The binder covered a patch of a Spiroplasma ribonuclease where an extended loop ran beside a helix. Leucine, isoleucine, proline and tyrosine side chains gave this surface a nonpolar middle, bordered by lysines, a histidine, a glutamine and an aspartate.

Target sequence: MDKANIFLDEKILIGTDEVGVGDFFGPLVVVACRVNIDDFVDKKILAQINDSKQLSDSKIYNIFEAIKEQVKYSVVIIENEKYNKIYDQVQNSHILKALGHNKALINLISNNPDFKNDKIVIDEFVNSKKYFSYLEKIKEPYIFQNITFCQKAESKYLAVACASIIARWHFLEKIKELETELKITLPLGASNDVKTLVRQYKKIHPDKAKTFIKMHFKDS

Starting sequence of the 94-residue minibinder: MRRRELLENNPELAEALKKVERAISLFMFWAREKIGAGASSVSFSQLGIEVNASNEEEFERGRRRLRRKVKRLRRRGVSPKAIVEIFNKFLDSQ

Structure prediction before any mutation:
């Protein structure tokens, strides 16, 4: 066993994670990522992935470039207008997360049917009963049942860590796209300074704000 | 000392300058919405700027003019925080 690999993964694992739930600006991004450890050509990248929560934007870009051809993954991007429309109906962001995770799994496995029996780990954001009940409430046409839910899974499972990194890369790219399209600067997070800016954009143009702001966050 | 090194050595200044850029972006967003709603021009009286724009190239000229005025204020010693307050007071009055 390579001592540089401290993750708990079996040889083959599917992991899922989401990015953007703590940001006023930008979408919700969910990634399902299948890792076969034997496909990793550069084992040095494993040490960099292990420290993913404290990675700078430049490190995220470097790691994404290194892993994107060594894993299979799917990306679900719930853009702001769709996010806000669904939230208005369900009043629960955890339902949006569950939708994203299930859609990412459907997409990954539909495009790669051989993966359907691989073990799946989801970074737990609600208990399993709530996860499945949310998907049934929104009448998802197919729901994967054999799922392991794990707290802090991105620090324990390489496939979840990879999903997290890929999700963050796509989230940052969508922020850049919004900044370019709208000709504005979009800070990350939900600090008091961000709340003030959000209130100002909502006051100026409430309908356009729905295209780049998650409207349900408390902004006061 | 190069600008990059100055900002790396003074994270509070770097953050304050980001807030100035956000204020400029917010003003330009407001101006676009006013002209889109039928105004032929908008004026930022505290900086003597008028934006007459019917297309994106004219908006970008207005943005560049605004940045030059902000740079001028900074050269005269006006703090980034005070510049942000000028933008906020103007927008609050609208």
């Amino acid at each position: 066993m390579d001592k540089a690999n401290i993750f708990l993964d079996e040889k083959i694992l599917i992991g899922t994670d989401e990015v953007g739930v703590g940001d006023f600006f930008g979408p919700l991004v969910v990634v399902a990522c299948r890792v076969n450890i034997d496909d990793f050509v550069d084992k040095k990248i494993l040490a960099q992935i292990n420290d993913s929560k404290q990675l700078s934007d430049s490190k995220i870009y470097n790691i994404f470039e290194a892993i994107k051809e060594q894993v299979k993954y799917s990306v679900v991007i719930i853009e702001n207008e769709k996010y806000n429309k669904i939230y208005d109906q369900v009043q629960n962001s955890h339902i949006l997360k569950a939708l994203g995770h299930n859609k990412a799994l459907i997409n990954l496995i539909s495009n790669n049917p051989d993966f359907k029996n691989d073990k799946i780990v989801i970074d737990e954001f609600v208990n399993s009963k709530k996860y499945f009940s949310y998907l049934e409430k929104i009448k998802e046409p197919y729901i994967f049942q054999n799922i392991t839910f794990c707290q802090k899974a991105e620090s324990k499972y390489l496939a979840v860590a990879c999903a997290s990194i890929i999700a963050r890369w796509h989230f940052l790219e969508k922020i850049k796209e919004l900044e370019t399209e709208l000709k504005i600067t979009l800070p990350l997070g939900a600090s008091n300074d961000v709340k003030t800016l959000v209130r100002q954009y909502k006051k100026i143009h409430p309908d356009k704000a729905k295209t780049f702001i998650k409207m349900h966050f408390k902004d006061s | 000392m190069r600008r990059r090194e100055l900002l790396e050595n003074n994270p509070e200044l770097a953050e304050a300058l980001k807030k100035v850029e956000r204020a400029i972006s917010l003003f330009m967003f407001w101006a676009r919405e006013k002209i889109g709603a039928g105004a032929s021009s908008v004026s930022f009286s505290q900086l003597g700027i008028e934006v007459n724009a019917s297309n994106e190239e004219e908006f970008e000229r207005g943005r560049r003019r605004l940045r030059r005025k902000v740079k001028r204020l900074r050269r005269r010693g006006v703090s980034p925080k005070a510049i942000v307050e000028i933008f906020n007071k103007f927008l609050d009055s609208q």

All structures and outcomes described here were computed, so better and worse refer to predictions rather than measured affinities.

At the start, the binder's second helix supplied most of the interface. Its Lys19 formed a salt bridge with target Asp193, while Arg22, Ser25, Leu26, Phe29 and Glu33 followed along the contacting face. Each step altered the template, meaning the best design found up to that point.

The first step combined E33M with E60Y, and the pair ranked worse than the starting design. Binder Glu33 had rested against target Ile204 and His205. In the variant the binder sat differently, with Met33 meeting target Gln200, Tyr201 and Ile204 and making a backbone hydrogen bond to His205. Position 60, on the third helix, only grazed target Lys183 with either side chain. Neither edit could be blamed alone, and both were dropped.

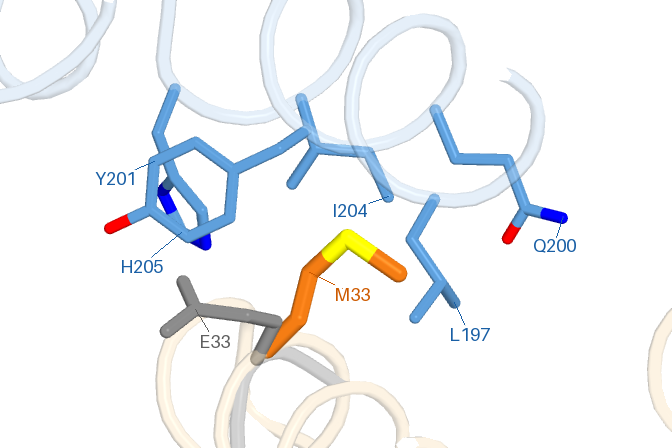
E33M is shown with the old binder laid onto the new pose, the old side chain in gray, the new in orange, and target Leu197, Gln200, Tyr201, Ile204 and His205 in blue. Throughout, dashed lines are the polar contacts of just the one model drawn; the description keeps to bonds found in a majority of the models.

L26A, in the second helix, was predicted to boost binding. The leucine had touched target Leu197, Gln200, Tyr201 and Ile204, whereas alanine reached only Gln200. Nearby, binder Ser25 exchanged a hydrogen bond to target Thr185 for one to Tyr201, and binder Lys19 settled against Asp193. Removing nonpolar surface usually carries a cost, but here a smaller side chain may have let the helix seat more comfortably. Ala26 entered the template.

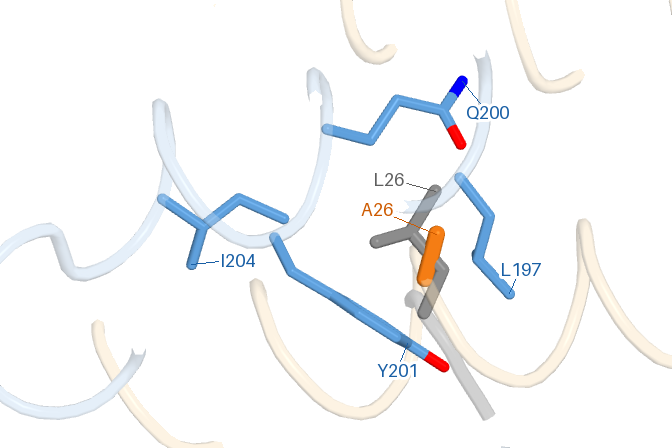
L26A is shown with target Leu197, Gln200, Tyr201 and Ile204.

With A23K, the design ranked far worse. Ala23, on the same helix, had made no consistent contact with the target, and the lysine variant could not be placed reliably. A long, charged side chain may have been hard to accommodate in this particular template, though no contacts were available to show it. Alanine stayed.

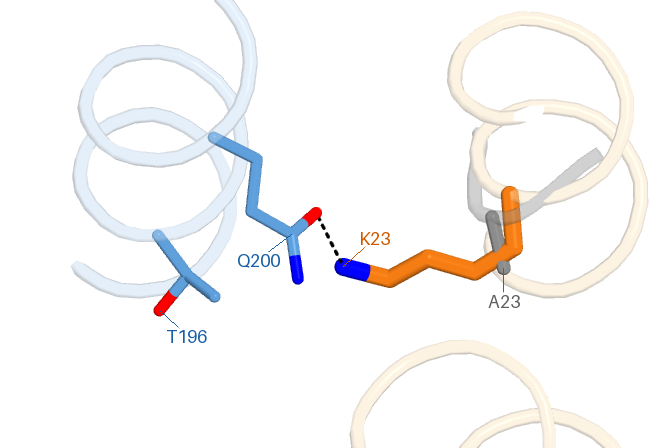
A23K is shown near target Thr196 and Gln200.

The neighboring edit R22H ranked better. Arginine and histidine both lay against target Pro187 and Leu197, so the contacts did not explain the gain. Possibly a compact, largely neutral ring suited these nonpolar partners better than a flexible, charged chain. The template now carried His22 along with Ala26.

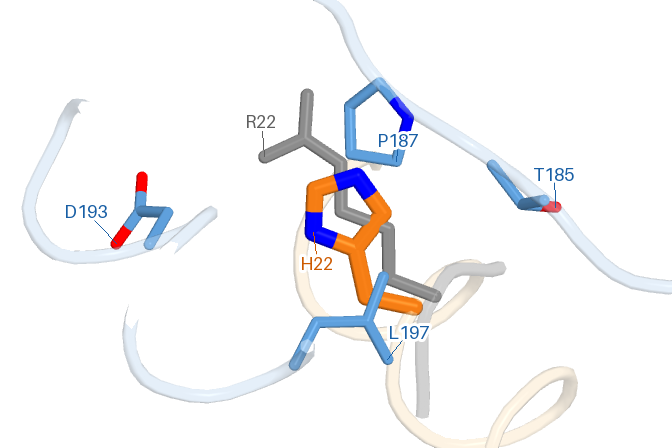
R22H is shown with target Thr185, Pro187, Asp193 and Leu197.

S25W was predicted to diminish binding greatly. Binder Ser25 had nestled against target Thr185, hydrogen bonding to its backbone and to Tyr201. With tryptophan, no dependable arrangement of the complex emerged. The indole lacked the serine's hydroxyl and was probably too large for a site so close to the target's main chain, and the template kept serine.

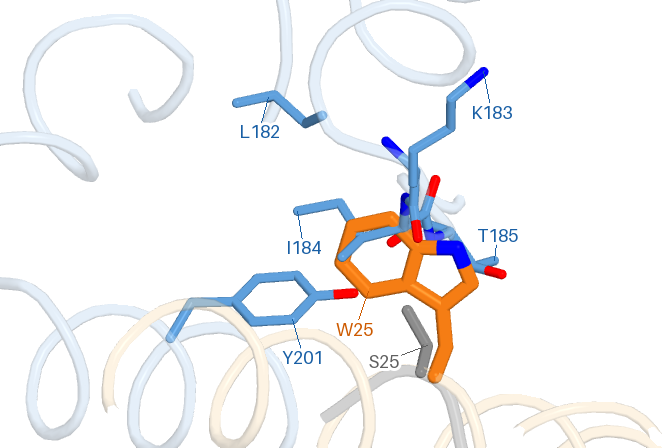
S25W is laid onto the earlier design's pose, beside target Leu182, Lys183, Ile184, Thr185 and Tyr201.

Back at position 22, H22E ranked worse than the template. Glutamate still touched target Pro187 and Leu197, so the difference presumably lay in the character of the side chain. A carboxylate would be a poorer partner than a ring for that nonpolar surface, and might also be repelled by target Asp193. The edit was discarded.

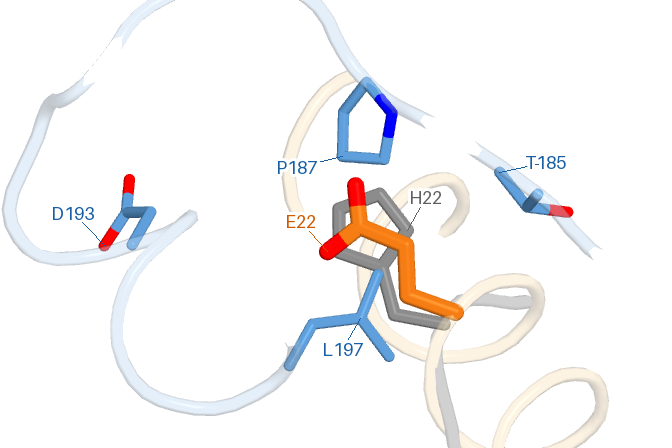
H22E is shown among target Thr185, Pro187, Asp193 and Leu197.

At the same position, H22T ranked far worse. Threonine kept the contact with target Leu197 but touched Thr185 in place of Pro187. Binder Ser25 also lost its close fit against Thr185 and its hydrogen bond to Tyr201, while binder Leu91 gained a contact with Gln200. The short, branched residue seemed both to leave the proline uncovered and to disturb the next turn of the helix. His22 was retained.

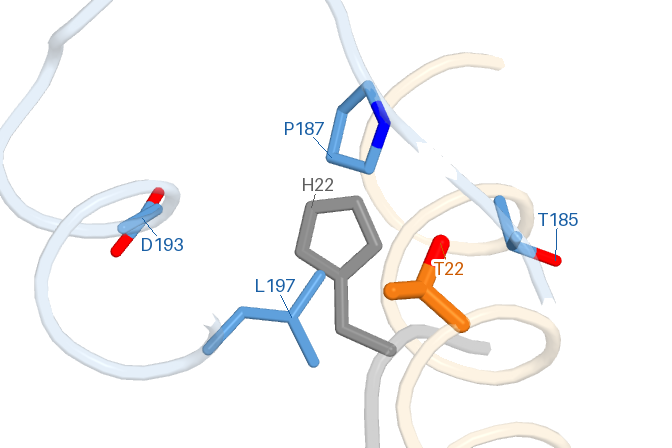
H22T is shown with target Thr185, Pro187, Asp193 and Leu197.

E15D left the ranking essentially unchanged. Binder Glu15, on the second helix, had held a negative charge near target Asp193, and aspartate did the same, so any repulsion probably persisted. The salt bridge from binder Lys19 to Asp193 disappeared with no evident net penalty. The template remained as it was.

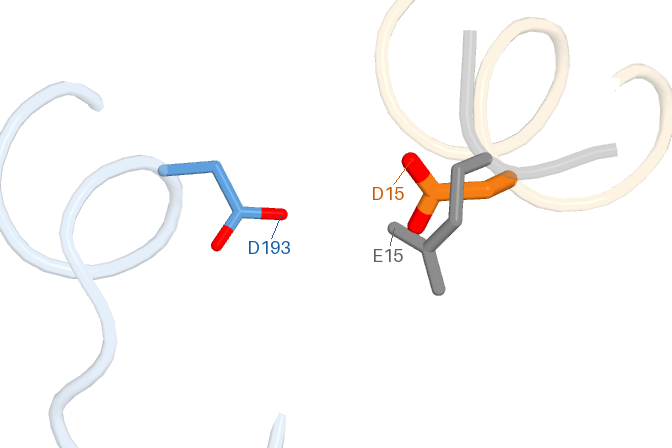
E15D is shown beside target Asp193.

On the third helix, R63F made no appreciable difference to predicted binding. The arginine had donated a hydrogen bond to the backbone of target Lys183, while phenylalanine found no lasting partner on the target. That bond appeared to contribute little, and the edit was not adopted.

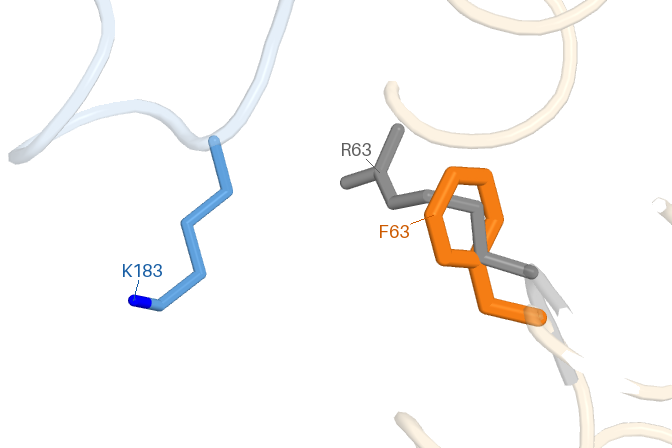
R63F is shown with target Lys183.

F29M was predicted to diminish binding. The ring of binder Phe29 had sat among target Ile184, Tyr201, Ile204, His205, Lys208 and Phe212. Methionine preserved the more hydrophobic of these contacts but lost His205 and Lys208, and new hydrogen bonds from binder His22 and Ser25 to target Thr185 did not make up the difference. A broad, rigid ring probably filled this pocket better than a slender thioether. Phenylalanine stayed in the template.

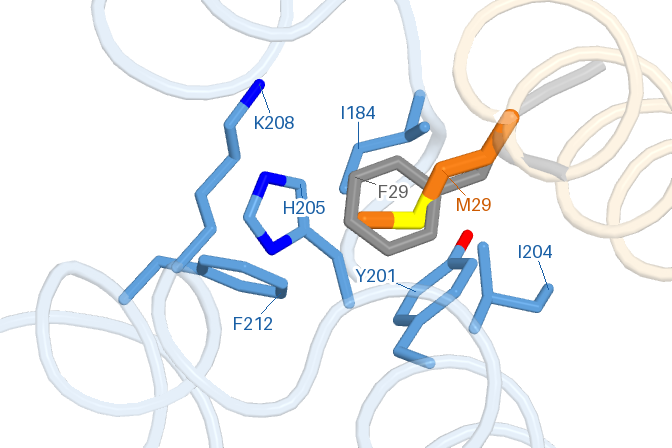
F29M is shown among target Ile184, Tyr201, Ile204, His205, Lys208 and Phe212.

A turn further along, E33R ranked far worse and was set aside. Glu33 had leaned on target Ile204 and His205, whereas the arginine variant had no well-defined position on the target. With target Lys208 in the vicinity, reversing the charge may have turned a favorable electrostatic setting into a repulsive one.

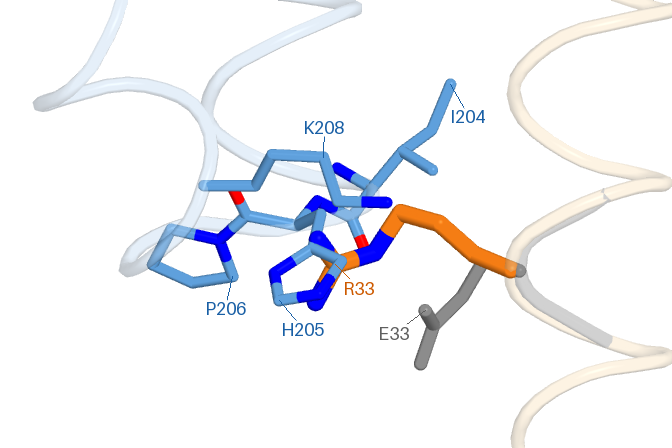
E33R is laid onto the earlier design's pose, near target Ile204, His205, Pro206 and Lys208.

The R63L variant ranked about level with the template and did not replace it. Like phenylalanine, leucine gave up the hydrogen bond to the backbone of target Lys183 and made no stable contact in return. The agreement between an aromatic and an aliphatic replacement strengthened the inference that this bond was dispensable.

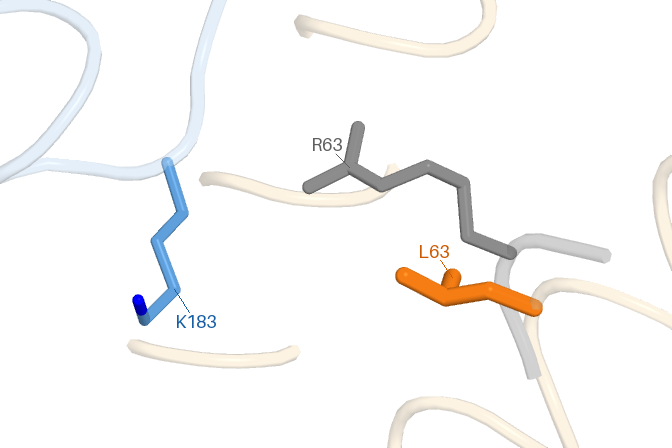
R63L is shown with target Lys183.

For A26K, the prediction was sharply diminished binding. Binder Ala26 had touched target Gln200, but with lysine there the complex could not be modelled with confidence. Since leucine too had ranked below alanine, limited room was a plausible cause, perhaps compounded by the cost of burying a charge. Ala26 was kept.

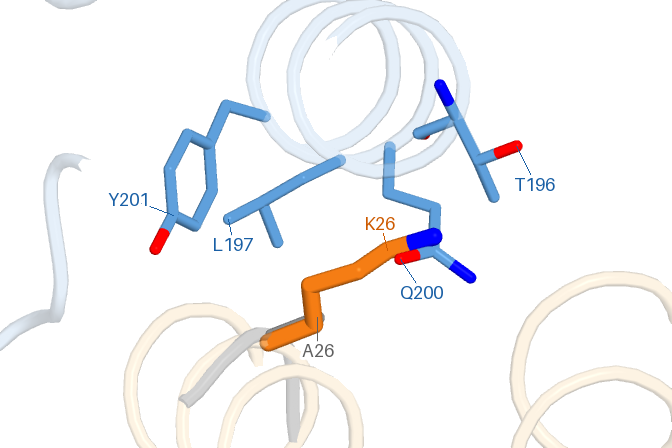
A26K is laid onto the earlier design's pose, facing target Thr196, Leu197, Gln200 and Tyr201.

The next step paired A23K with G62A, and together they ranked better. Where Ala23 had made no regular contact, Lys23 lay along target Leu197 and hydrogen bonded to Gln200, a pairing suited to its hydrocarbon stem and polar tip. Binder His22 left Leu197 and gained Thr185 and Leu186, while Ser25 shifted its packing from Thr185 to Ile184. Position 62 had no steady hold on the target before or after, although alanine may have stabilized the third helix.

A23K alone had ranked far worse, but that was in a template containing Arg22. The change to histidine may have relieved crowding or repulsion between adjacent positive side chains, or Ala62 may have been decisive; no variant separated these possibilities. Both edits joined the template.

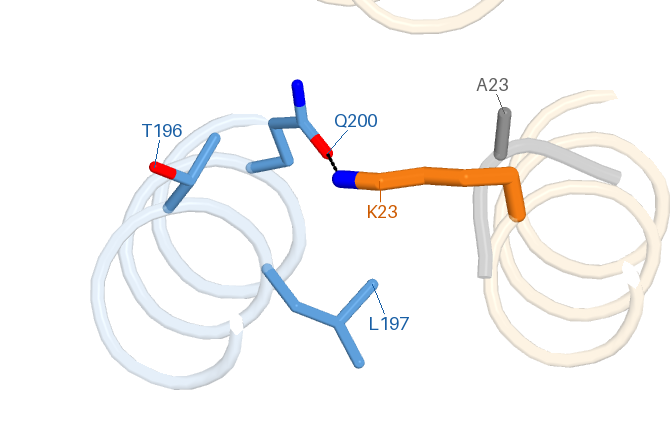
A23K is shown with target Thr196, Leu197 and Gln200.

Repeated on this template, F29M ranked far worse. Phe29 had been in contact with target Ile184, Tyr201, Ile204, His205 and Lys208, and this time the methionine variant yielded no trustworthy placement. The revised interface apparently still depended on the aromatic ring, which was retained.

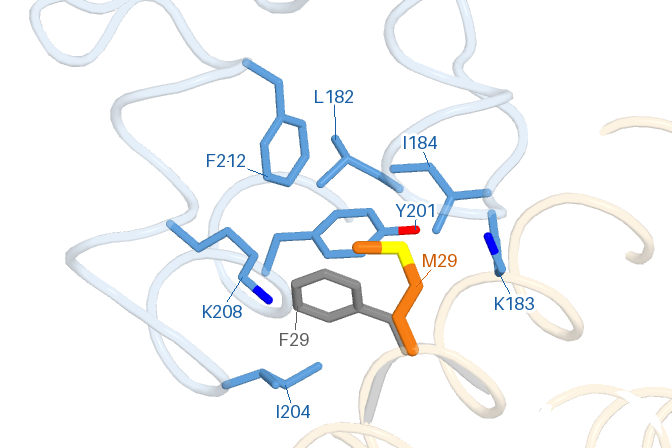
F29M is laid onto the earlier design's pose, among target residues including Ile184, Tyr201, Ile204, Lys208 and Phe212.

E33K was predicted to diminish binding severely and was not taken up. The glutamate had again adjoined target Ile204 and His205, and lysine, like arginine before it, left the binder's position unresolved. The similar result with both basic residues pointed to positive charge as a likely difficulty at this site.

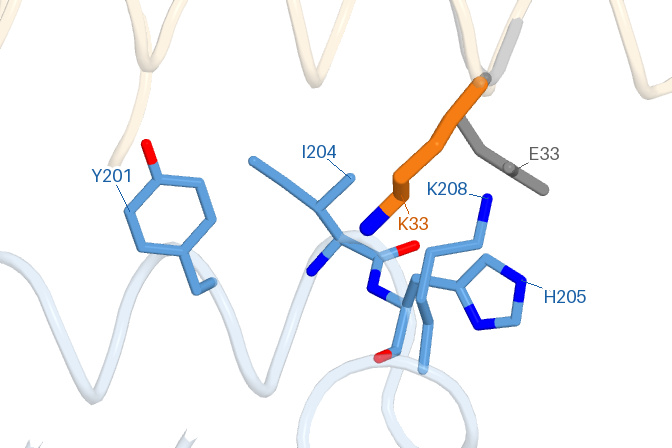
E33K is laid onto the earlier design's pose, beside target Tyr201, Ile204, His205 and Lys208.

The best design overall carried R22H, A23K, L26A and G62A. It ranked far better than the starting design, and its interface was predicted with confidence.

Final sequence: MRRRELLENNPELAEALKKVEHKISAFMFWAREKIGAGASSVSFSQLGIEVNASNEEEFERARRRLRRKVKRLRRRGVSPKAIVEIFNKFLDSQ

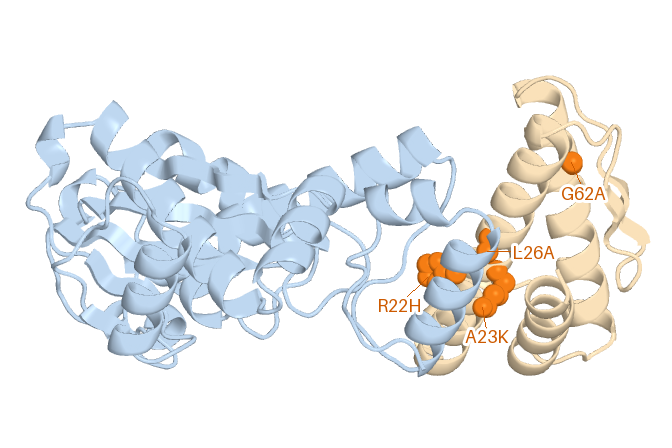
The whole final complex is shown with the target in pale blue, the binder in pale orange, and the side chains changed by R22H, A23K, L26A and G62A as orange spheres.

Against this target, the predictions favored an interface carried by the binder's second helix, with large and small side chains in specific places. They preferred aromatic Phe29 in the pocket around target Ile184, Tyr201 and Ile204, and the ring of His22 over target Pro187. Between these they favored small residues: Ser25, hydrogen bonded to the backbone of target Thr185, and Ala26, which in the final model touched target Tyr201. Glutamate was the preferred residue at binder position 33, beside target Ile204 and His205. Binder Lys23, reaching target Leu197 and Gln200, was favored only in the company of His22 and Ala62, while positions 15 and 63 were indifferent to the replacements tried. The predictions argued against bulk at 25 or 26, glutamate or threonine at 22, methionine in place of the ring at 29, and a positive charge at 33.